The binder covers a target surface made of a largely nonpolar sheet, its adjoining loops and a neighbouring helix that carries both charged and aromatic side chains. The target is a DUF659 domain-containing protein from Rhizophagus irregularis, possibly just one domain of it, and the binder is a 65-residue minibinder with two helices. All structures and binding outcomes here come from computation, and none has been measured.

Target sequence: MQSISNEDQQELEFLLDRAFYSTGIPFNTIDNENFQIFLKKACPSFKIPTQAATKNVLNKPPYFCLTSDGWSNINKEPLINYMITTPKPIFYKSVNTKKQSYNAENIAKGIEDVMIEAGINKFVAVITDNANNMKAAWRILKEKYPNKIFLGC

Starting binder: SEEIRMLQRKLARAQRRLRRLRRRLDRVQRAPGGSLAERFRLRFQIRLTIHDMAQIIIAIAELQA

Modelled complex:
Amino acid sequence: MQSISNEDQQELEFLLDRAFYSTGIPFNTIDNENFQIFLKKACPSFKIPTQAATKNVLNKPPYFCLTSDGWSNINKEPLINYMITTPKPIFYKSVNTKKQSYNAENIAKGIEDVMIEAGINKFVAVITDNANNMKAAWRILKEKYPNKIFLGC
Amino acid sequence: SEEIRMLQRKLARAQRRLRRLRRRLDRVQRAPGGSLAERFRLRFQIRLTIHDMAQIIIAIAELQA
Repeated sequence: MQSISNEDQQELEFLLDRAFYSTGIPFNTIDNENFQIFLKKACPSFKIPTQAATKNVLNKPPYFCLTSDGWSNINKEPLINYMITTPKPIFYKSVNTKKQSYNAENIAKGIEDVMIEAGINKFVAVITDNANNMKAAWRILKEKYPNKIFLGC
Repeated sequence: SEEIRMLQRKLARAQRRLRRLRRRLDRVQRAPGGSLAERFRLRFQIRLTIHDMAQIIIAIAELQA
């Protein structure tokens, strides 16, 4: 198996993330020895994004960007996936919002909680989708963190 | 500085590309018989564009430090 490009590496990470979230497989499955043996056999050049590797990347110097993406699992439960760019994009966590209303206040709190957990002062920007409830959440966050950039996509 | 200004122009171009990709994804999602593979490809391209934007923002922050 030849080496893979950085874009191929990122695409495999993207597909793996979506496979876990769409099926509800716990993300810590990535650390299971038998699962890693399977992945290594299937694509030897793929750098498996273990939780230990993620923790090491988050210890790097500051200037992180948080990105979020809304998703539904197979049971149609709403999920928010959080990625951190350090500058390498890494998966951080997925949050099941259950039956909670998806209002601006809850969204703002969810984003803030992730940044605090990973080190609030390291984050220079947050990038989300451009839905109206997300825009309202930025306004709440911008009042508290005026020096951080909030962008919609 | 000139380097920051160049990065700001790159960021603006990435934002325009992202808007075009989102419009295309929206059309594919609404169309009868829309391809699952095309939806995933567009979502991947959107993720790559967002990461480019994040890297540009981090680079600007580093130059301003």

The binder's second helix makes most of the starting contacts, while its first reaches target Cys153. Each design below mutates the binder and is compared with the parent sequence, meaning the best one so far.

What is the verdict on A54R?

Prediction: Unfavourable, with much weaker binding. Ala54, on the second helix, lies against Cys65 and Thr85 in the target's sheet. With arginine there, no reliable binding arrangement emerges. A spot that suits a methyl group probably has no room for a long, charged side chain. Ala54 stays.

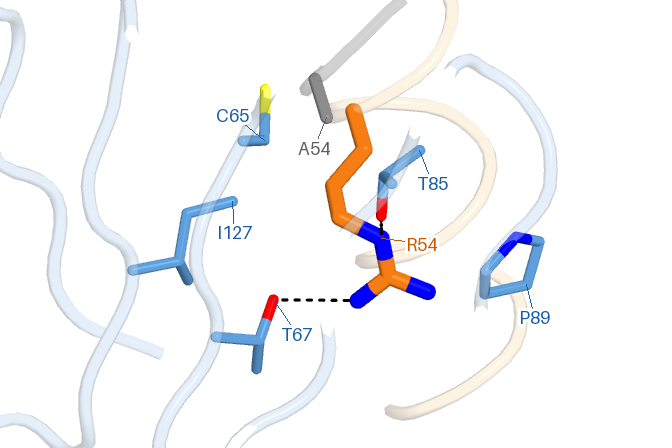
A54R near target Cys65 and Thr85, with the old side chain gray, the new one orange and target residues blue. Here and below, any dashes link polar atoms that lie close in one sampled model; the text counts only contacts that most of the models share.

If R47I were made, would you expect a stronger or weaker binder?

Prediction: Much weaker. Arg47, also on the second helix, forms a salt bridge with target Asp17 and rests against target Met83. The isoleucine variant has no dependable placement on the target. Isoleucine is shorter and uncharged, so losing that ion pair is a plausible cause. The mutation is dropped.

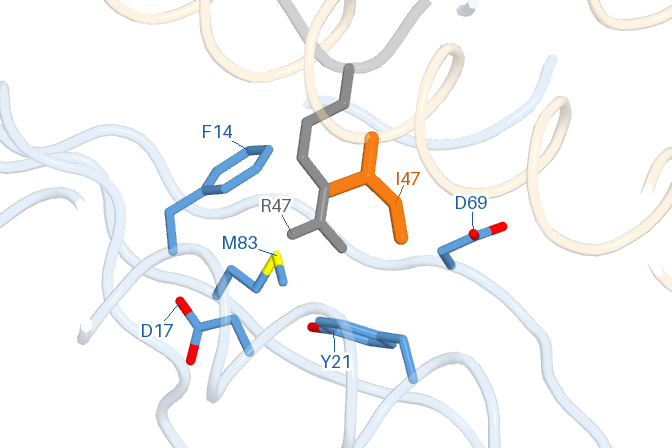
R47I with target Phe14, Asp17 and Met83.

Is I57A bad news for binding?

Prediction: Yes, binding suffers. Ile57 of the second helix sits on target Ala125, whereas alanine only grazes that residue and its neighbour Val124. Binder Leu11 picks up target Leu151, and binder Met53 picks up target Ile127, but these apparently cannot make up for the lost nonpolar bulk. Ile57 is retained.

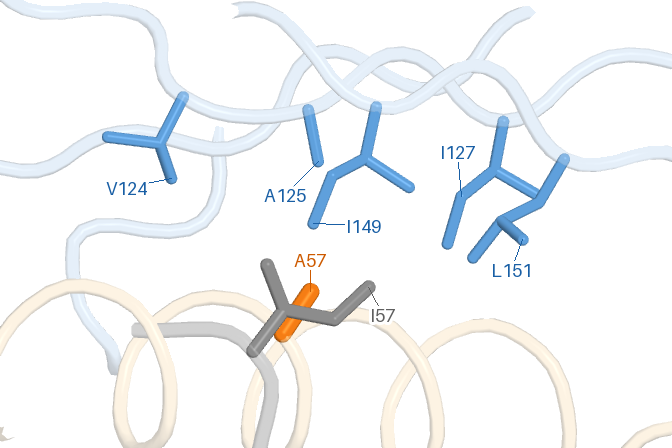
I57A with target Val124, Ala125 and Ile127.

Does E3R+I50L weaken or strengthen the binder's grip?

Prediction: It strengthens it. Position 3, on the first helix, has no lasting target contact as either residue. On the second helix, Leu50 keeps isoleucine's contacts with target Thr67 and Ile127 but gives up Cys153, which binder Gln15 now touches. Binder Phe40 gains target Gly24 and binder Phe44 gains target Asp17, while binder Ala61 and Ala65 leave target Tyr63. Leucine's different branching may let the helix settle better, though neither mutation can be credited alone. Both enter the parent sequence.

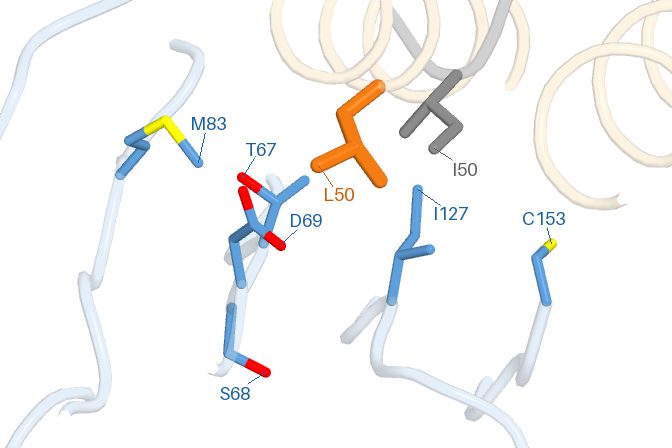
I50L with target Thr67, Ile127 and Cys153.

What is the binding outcome of R43I+L50H+I58E?

Prediction: A large reduction. In the parent's second helix, Arg43 leans on target Tyr21 and Trp71, Leu50 on target Thr67 and Ile127, and Ile58 on target Tyr63, Phe64, Cys65, Thr85 and Pro87. The variant yields no credible complex. Burying glutamate in the largely nonpolar site of Ile58 would be costly, but the other mutations may contribute. None is kept.

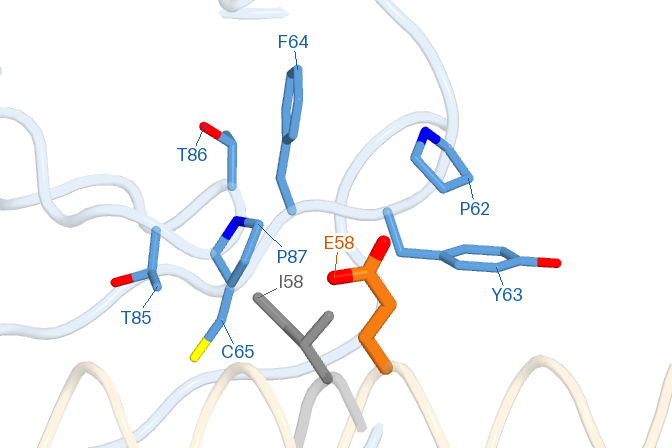
I58E with target Tyr63, Phe64, Cys65, Thr85 and Pro87.

Is the Q15N+R47M+M53R variant worse at binding than the parent sequence?

Prediction: Yes, far worse. In the parent, Gln15 touches target Cys153, Met53 covers target Ile127 and Cys153 from the second helix, and Arg47 pairs with target Asp17 alongside Tyr21 and Met83. The variant cannot be placed with confidence, so its contacts are unknown. It removes the salt-bridging charge and puts a new charge over nonpolar surface, either of which could hurt. The parent stands.

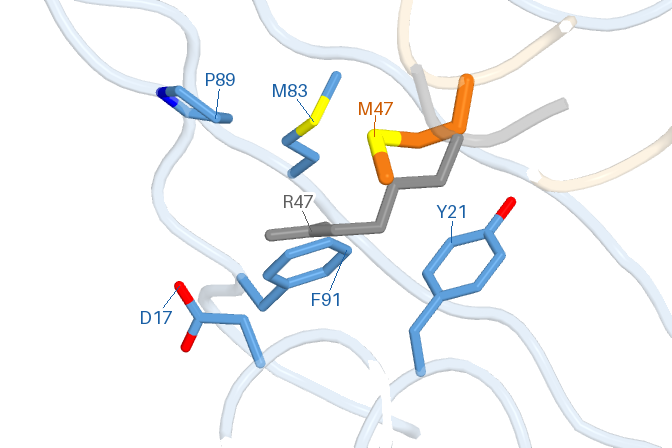
R47M with target Asp17, Tyr21 and Met83.

How does R43Q+R47M+L50V fare?

Prediction: Unfavourably, with weaker binding. The binder shifts on the target. Gln43 trades target Tyr21 and Trp71 for contact with target Phe14 and a hydrogen bond to target Arg18. Met47 touches target Phe14 and Met83 but cannot form the Asp17 salt bridge, and the smaller Val50 holds target Thr67 without Ile127. The new contacts seem not to repay these losses, and the set is discarded.

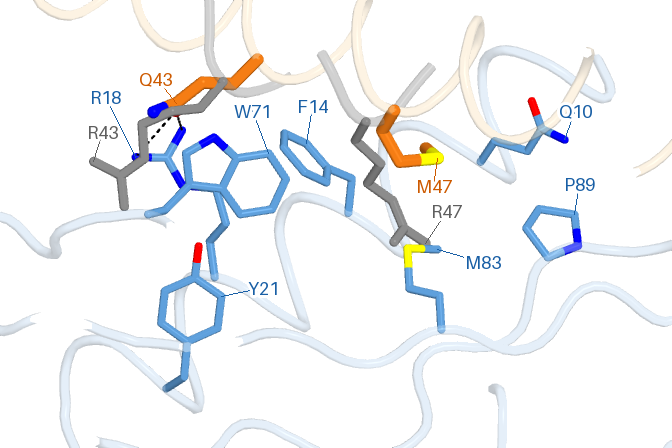
R47M+R43Q with target Phe14, Arg18, Tyr21, Trp71 and Met83.

Would you expect I57V to give a stronger or weaker binder?

Prediction: Weaker. Ile57 rests on target Ala125 and Ile127 in this parent. Valine, one carbon smaller, merely brushes target Val124, Ala125, Ile149 and Leu151. Binder Ala61 regains target Tyr63, but binder Phe40 leaves target Ser22, Thr23 and Gly24. Together with the alanine result, this suggests that the patch needs isoleucine's reach. Ile57 stays.

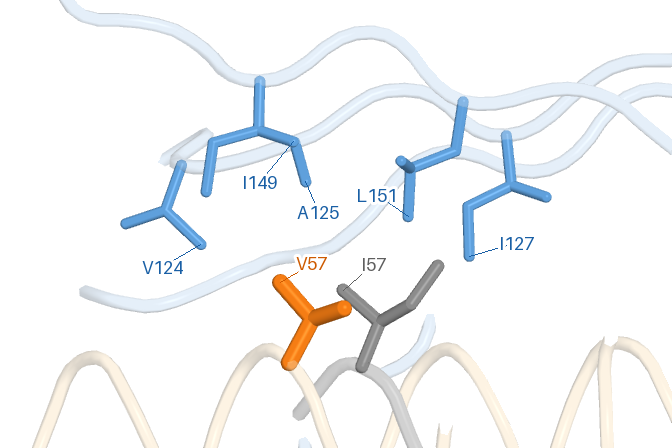
I57V with target Ala125, Ile127, Ile149 and Leu151.

Is H51T bad news for binding?

Prediction: No, good news, as binding rises. Histidine and threonine at this second-helix position both touch target Pro89, so the local contacts do not explain the gain. Farther off, binder Phe40 moves from target Ser22, Thr23 and Gly24 onto Phe14, Leu15 and Arg18 of the target helix. The smaller threonine may allow a slightly different seating. H51T joins the parent sequence.

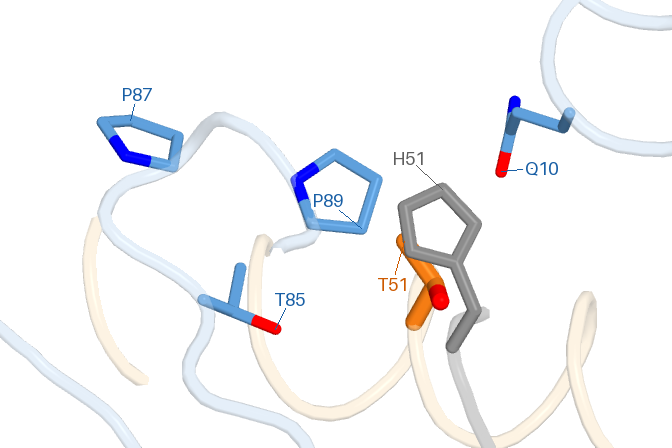
H51T with target Thr85, Pro87 and Pro89.

Does F44V+R47L loosen or tighten the binder's hold?

Prediction: It loosens it greatly. Phe44 of the second helix spreads across Glu7, Gln10, Glu11 and Phe14 of the target helix, while valine keeps no regular contact. Leu47 still meets target Phe14 and Met83 but lacks the Asp17 salt bridge. A new ion pair between binder Arg43 and target Asp69 appears insufficient to replace both an aromatic face and the old pairing. Neither mutation is kept.

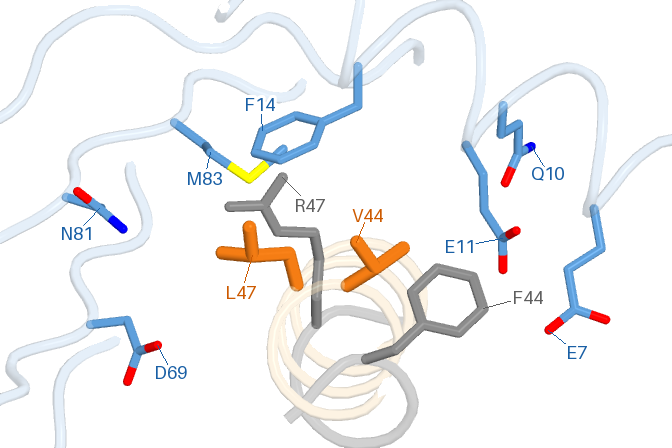
R47L+F44V with target Glu7, Gln10, Glu11, Phe14 and Met83.

What happens to binding with R19E+L48Q+L50W?

Prediction: A reduction. Position 19, on the first helix, makes no persistent contact before or after. On the second, Gln48 replaces leucine's packing against target Glu7 and Gln10 with a hydrogen bond to Gln10. Leu50 only skims target Thr67 and Ile127 in this parent, whereas tryptophan presses on both and on target Asp69. Binder Met53 loses target Ile127, perhaps crowded out by the ring, though the cause of the decline is not isolated. The parent is unchanged.

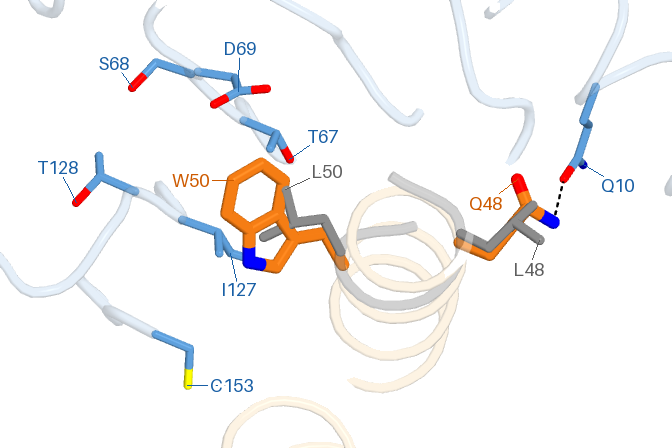
L50W+L48Q with target Gln10, Thr67, Asp69 and Ile127.

Is the R3E+L50K+T51H variant worse at binding than the parent sequence?

Prediction: No, they are comparable. Position 3 remains out of steady contact, and His51 touches target Pro89 as threonine does. Lys50 improves on leucine's light touch, lying along target Thr67 and Ile127 and hydrogen bonding to the backbone of target Ser68. Since T51H undoes an earlier predicted gain, it may be cancelling a benefit from lysine. The parent is retained.

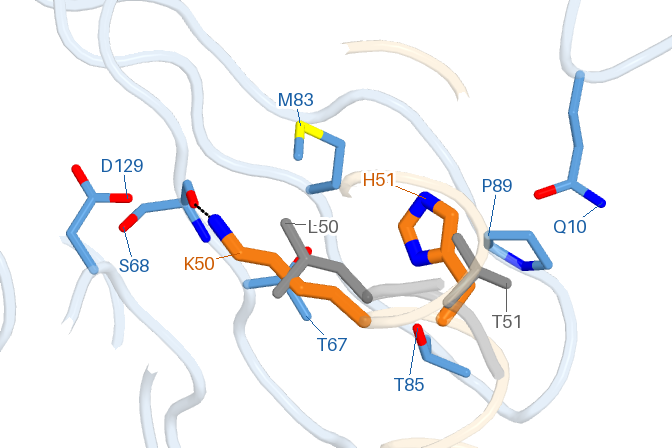
L50K+T51H with target Thr67, Ser68 and Pro89.

What is the verdict on Q29E+P32K+L50K?

Prediction: Favourable, as binding improves. Position 29 in the first helix and position 32 in the connecting loop have no steady contacts, old or new. Lys50 again lies on target Thr67 and Ile127 and bonds to the Ser68 backbone, this time with Thr51 in place. Binder Gln15 adds a hydrogen bond to the backbone of target Gly152, and binder Arg19 gains target Cys153 as Met53 loses it. Lysine's nonpolar stem and polar tip make it the likeliest contributor, although the other mutations could act indirectly. All three are carried forward.

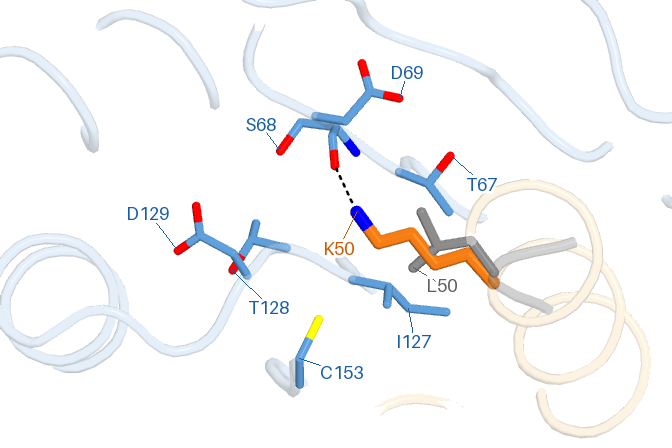
L50K with target Thr67, Ser68 and Ile127.

If F40R were made, would you expect a stronger or weaker binder?

Prediction: Neither, as it is comparable to before. Phe40, early in the second helix, lies on target Phe14, Leu15 and Arg18. Arginine instead meets target Ser22 and Thr23 and hydrogen bonds to their backbones. Binder Phe44 moves off target Glu7 and Gln10 toward Asp17, Arg18 and Tyr21. The exchange of packing for polar contacts seems roughly even, and Phe40 stays.

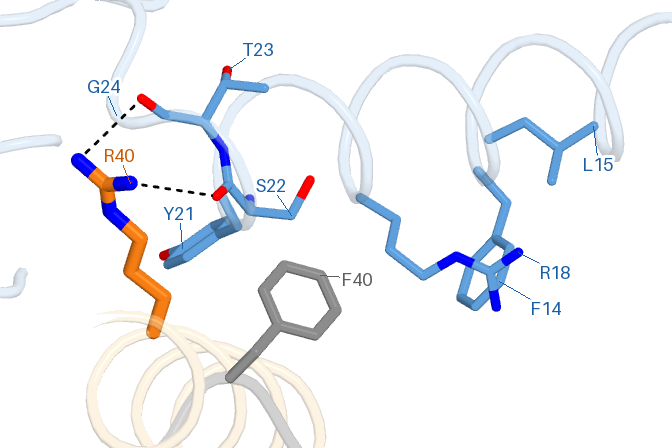
F40R with target Phe14, Leu15, Arg18, Ser22 and Thr23.

Is F40R+F44R+I58V bad news for binding?

Prediction: Yes, binding suffers. Neither arginine holds a steady contact, so the packing of both phenylalanines on the target helix is lost. Val58 keeps target Tyr63, Phe64, Thr85 and Pro87 but no longer reaches Cys65. Because F40R alone is predicted to be neutral, suspicion falls on the other mutations, or on losing both rings together. The set is dropped.

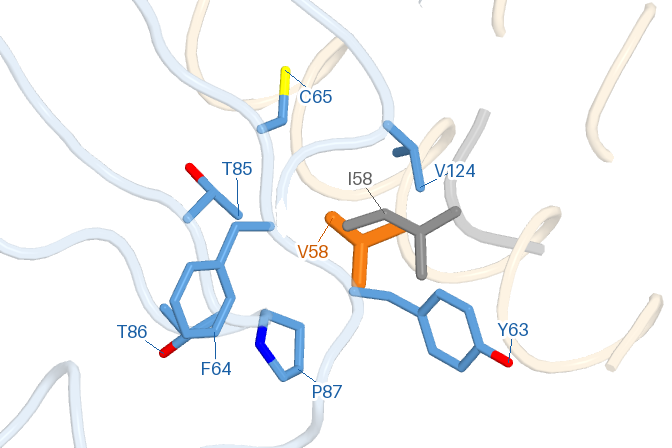
I58V with target Tyr63, Phe64, Cys65, Thr85 and Pro87.

Does R47K+A65L weaken or strengthen the binder's grip?

Prediction: It weakens it. Lys47 keeps the positive charge and touches target Met83, yet loses target Phe14 and the Asp17 salt bridge. Binder Phe44 also leaves target Glu7, Gln10 and Glu11. At the binder's tail, Leu65 contacts target Tyr63 just as alanine does. The likelier explanation is that charge alone cannot replace arginine's length and broad, flat tip. Neither mutation is adopted.

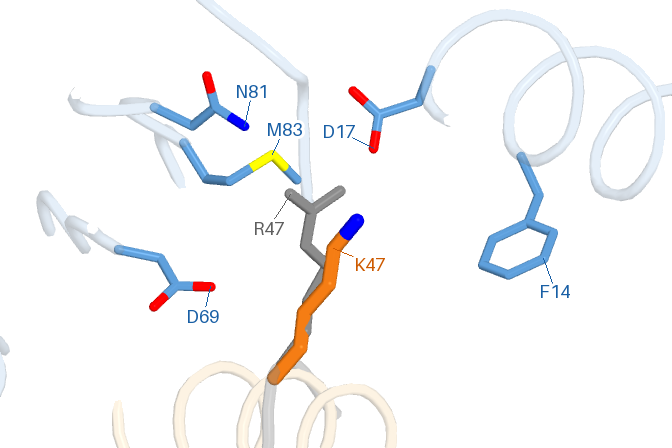
R47K with target Phe14, Asp17 and Met83.

The best design overall carries E3R+Q29E+P32K+I50K+H51T relative to the start. It is predicted to bind far better than the starting binder, with a confidently modelled interface.

Final binder: SERIRMLQRKLARAQRRLRRLRRRLDRVERAKGGSLAERFRLRFQIRLTKTDMAQIIIAIAELQA

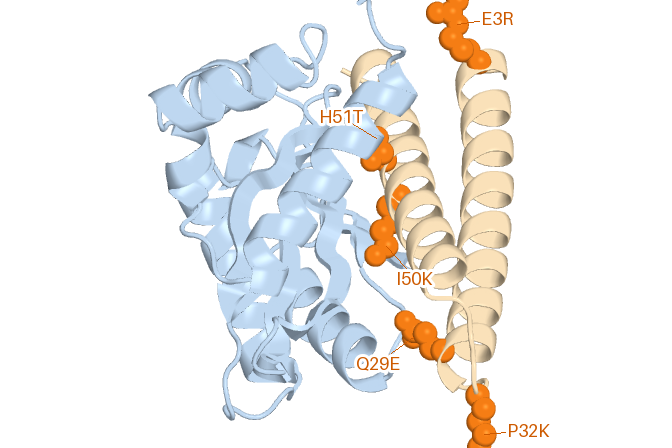
The whole final complex, with the target pale blue, the binder pale orange and side chains that differ from the start as orange spheres.

For this target, the predictions favour a second helix that fits closely against the sheet. That means a small Ala54 over target Cys65 and Thr85, a full-sized Ile57 by target Ala125 and, on less direct evidence, Ile58 beside target Tyr63 and Phe64. They favour threonine over histidine at binder position 51, next to target Pro89. Lysine appears to suit position 50, where it can both pack and reach the target's Ser68 backbone, though it is never tested alone.

Against the target helix, the predictions favour binder Arg47 paired with target Asp17, since every design that replaces it is computed to bind worse. They also lean toward keeping the ring of Phe44, while position 40 accepts phenylalanine or arginine. They argue against a long, charged residue at 54, a smaller one at 57 and even lysine at 47, and, more tentatively, against charge at binder positions 53 and 58.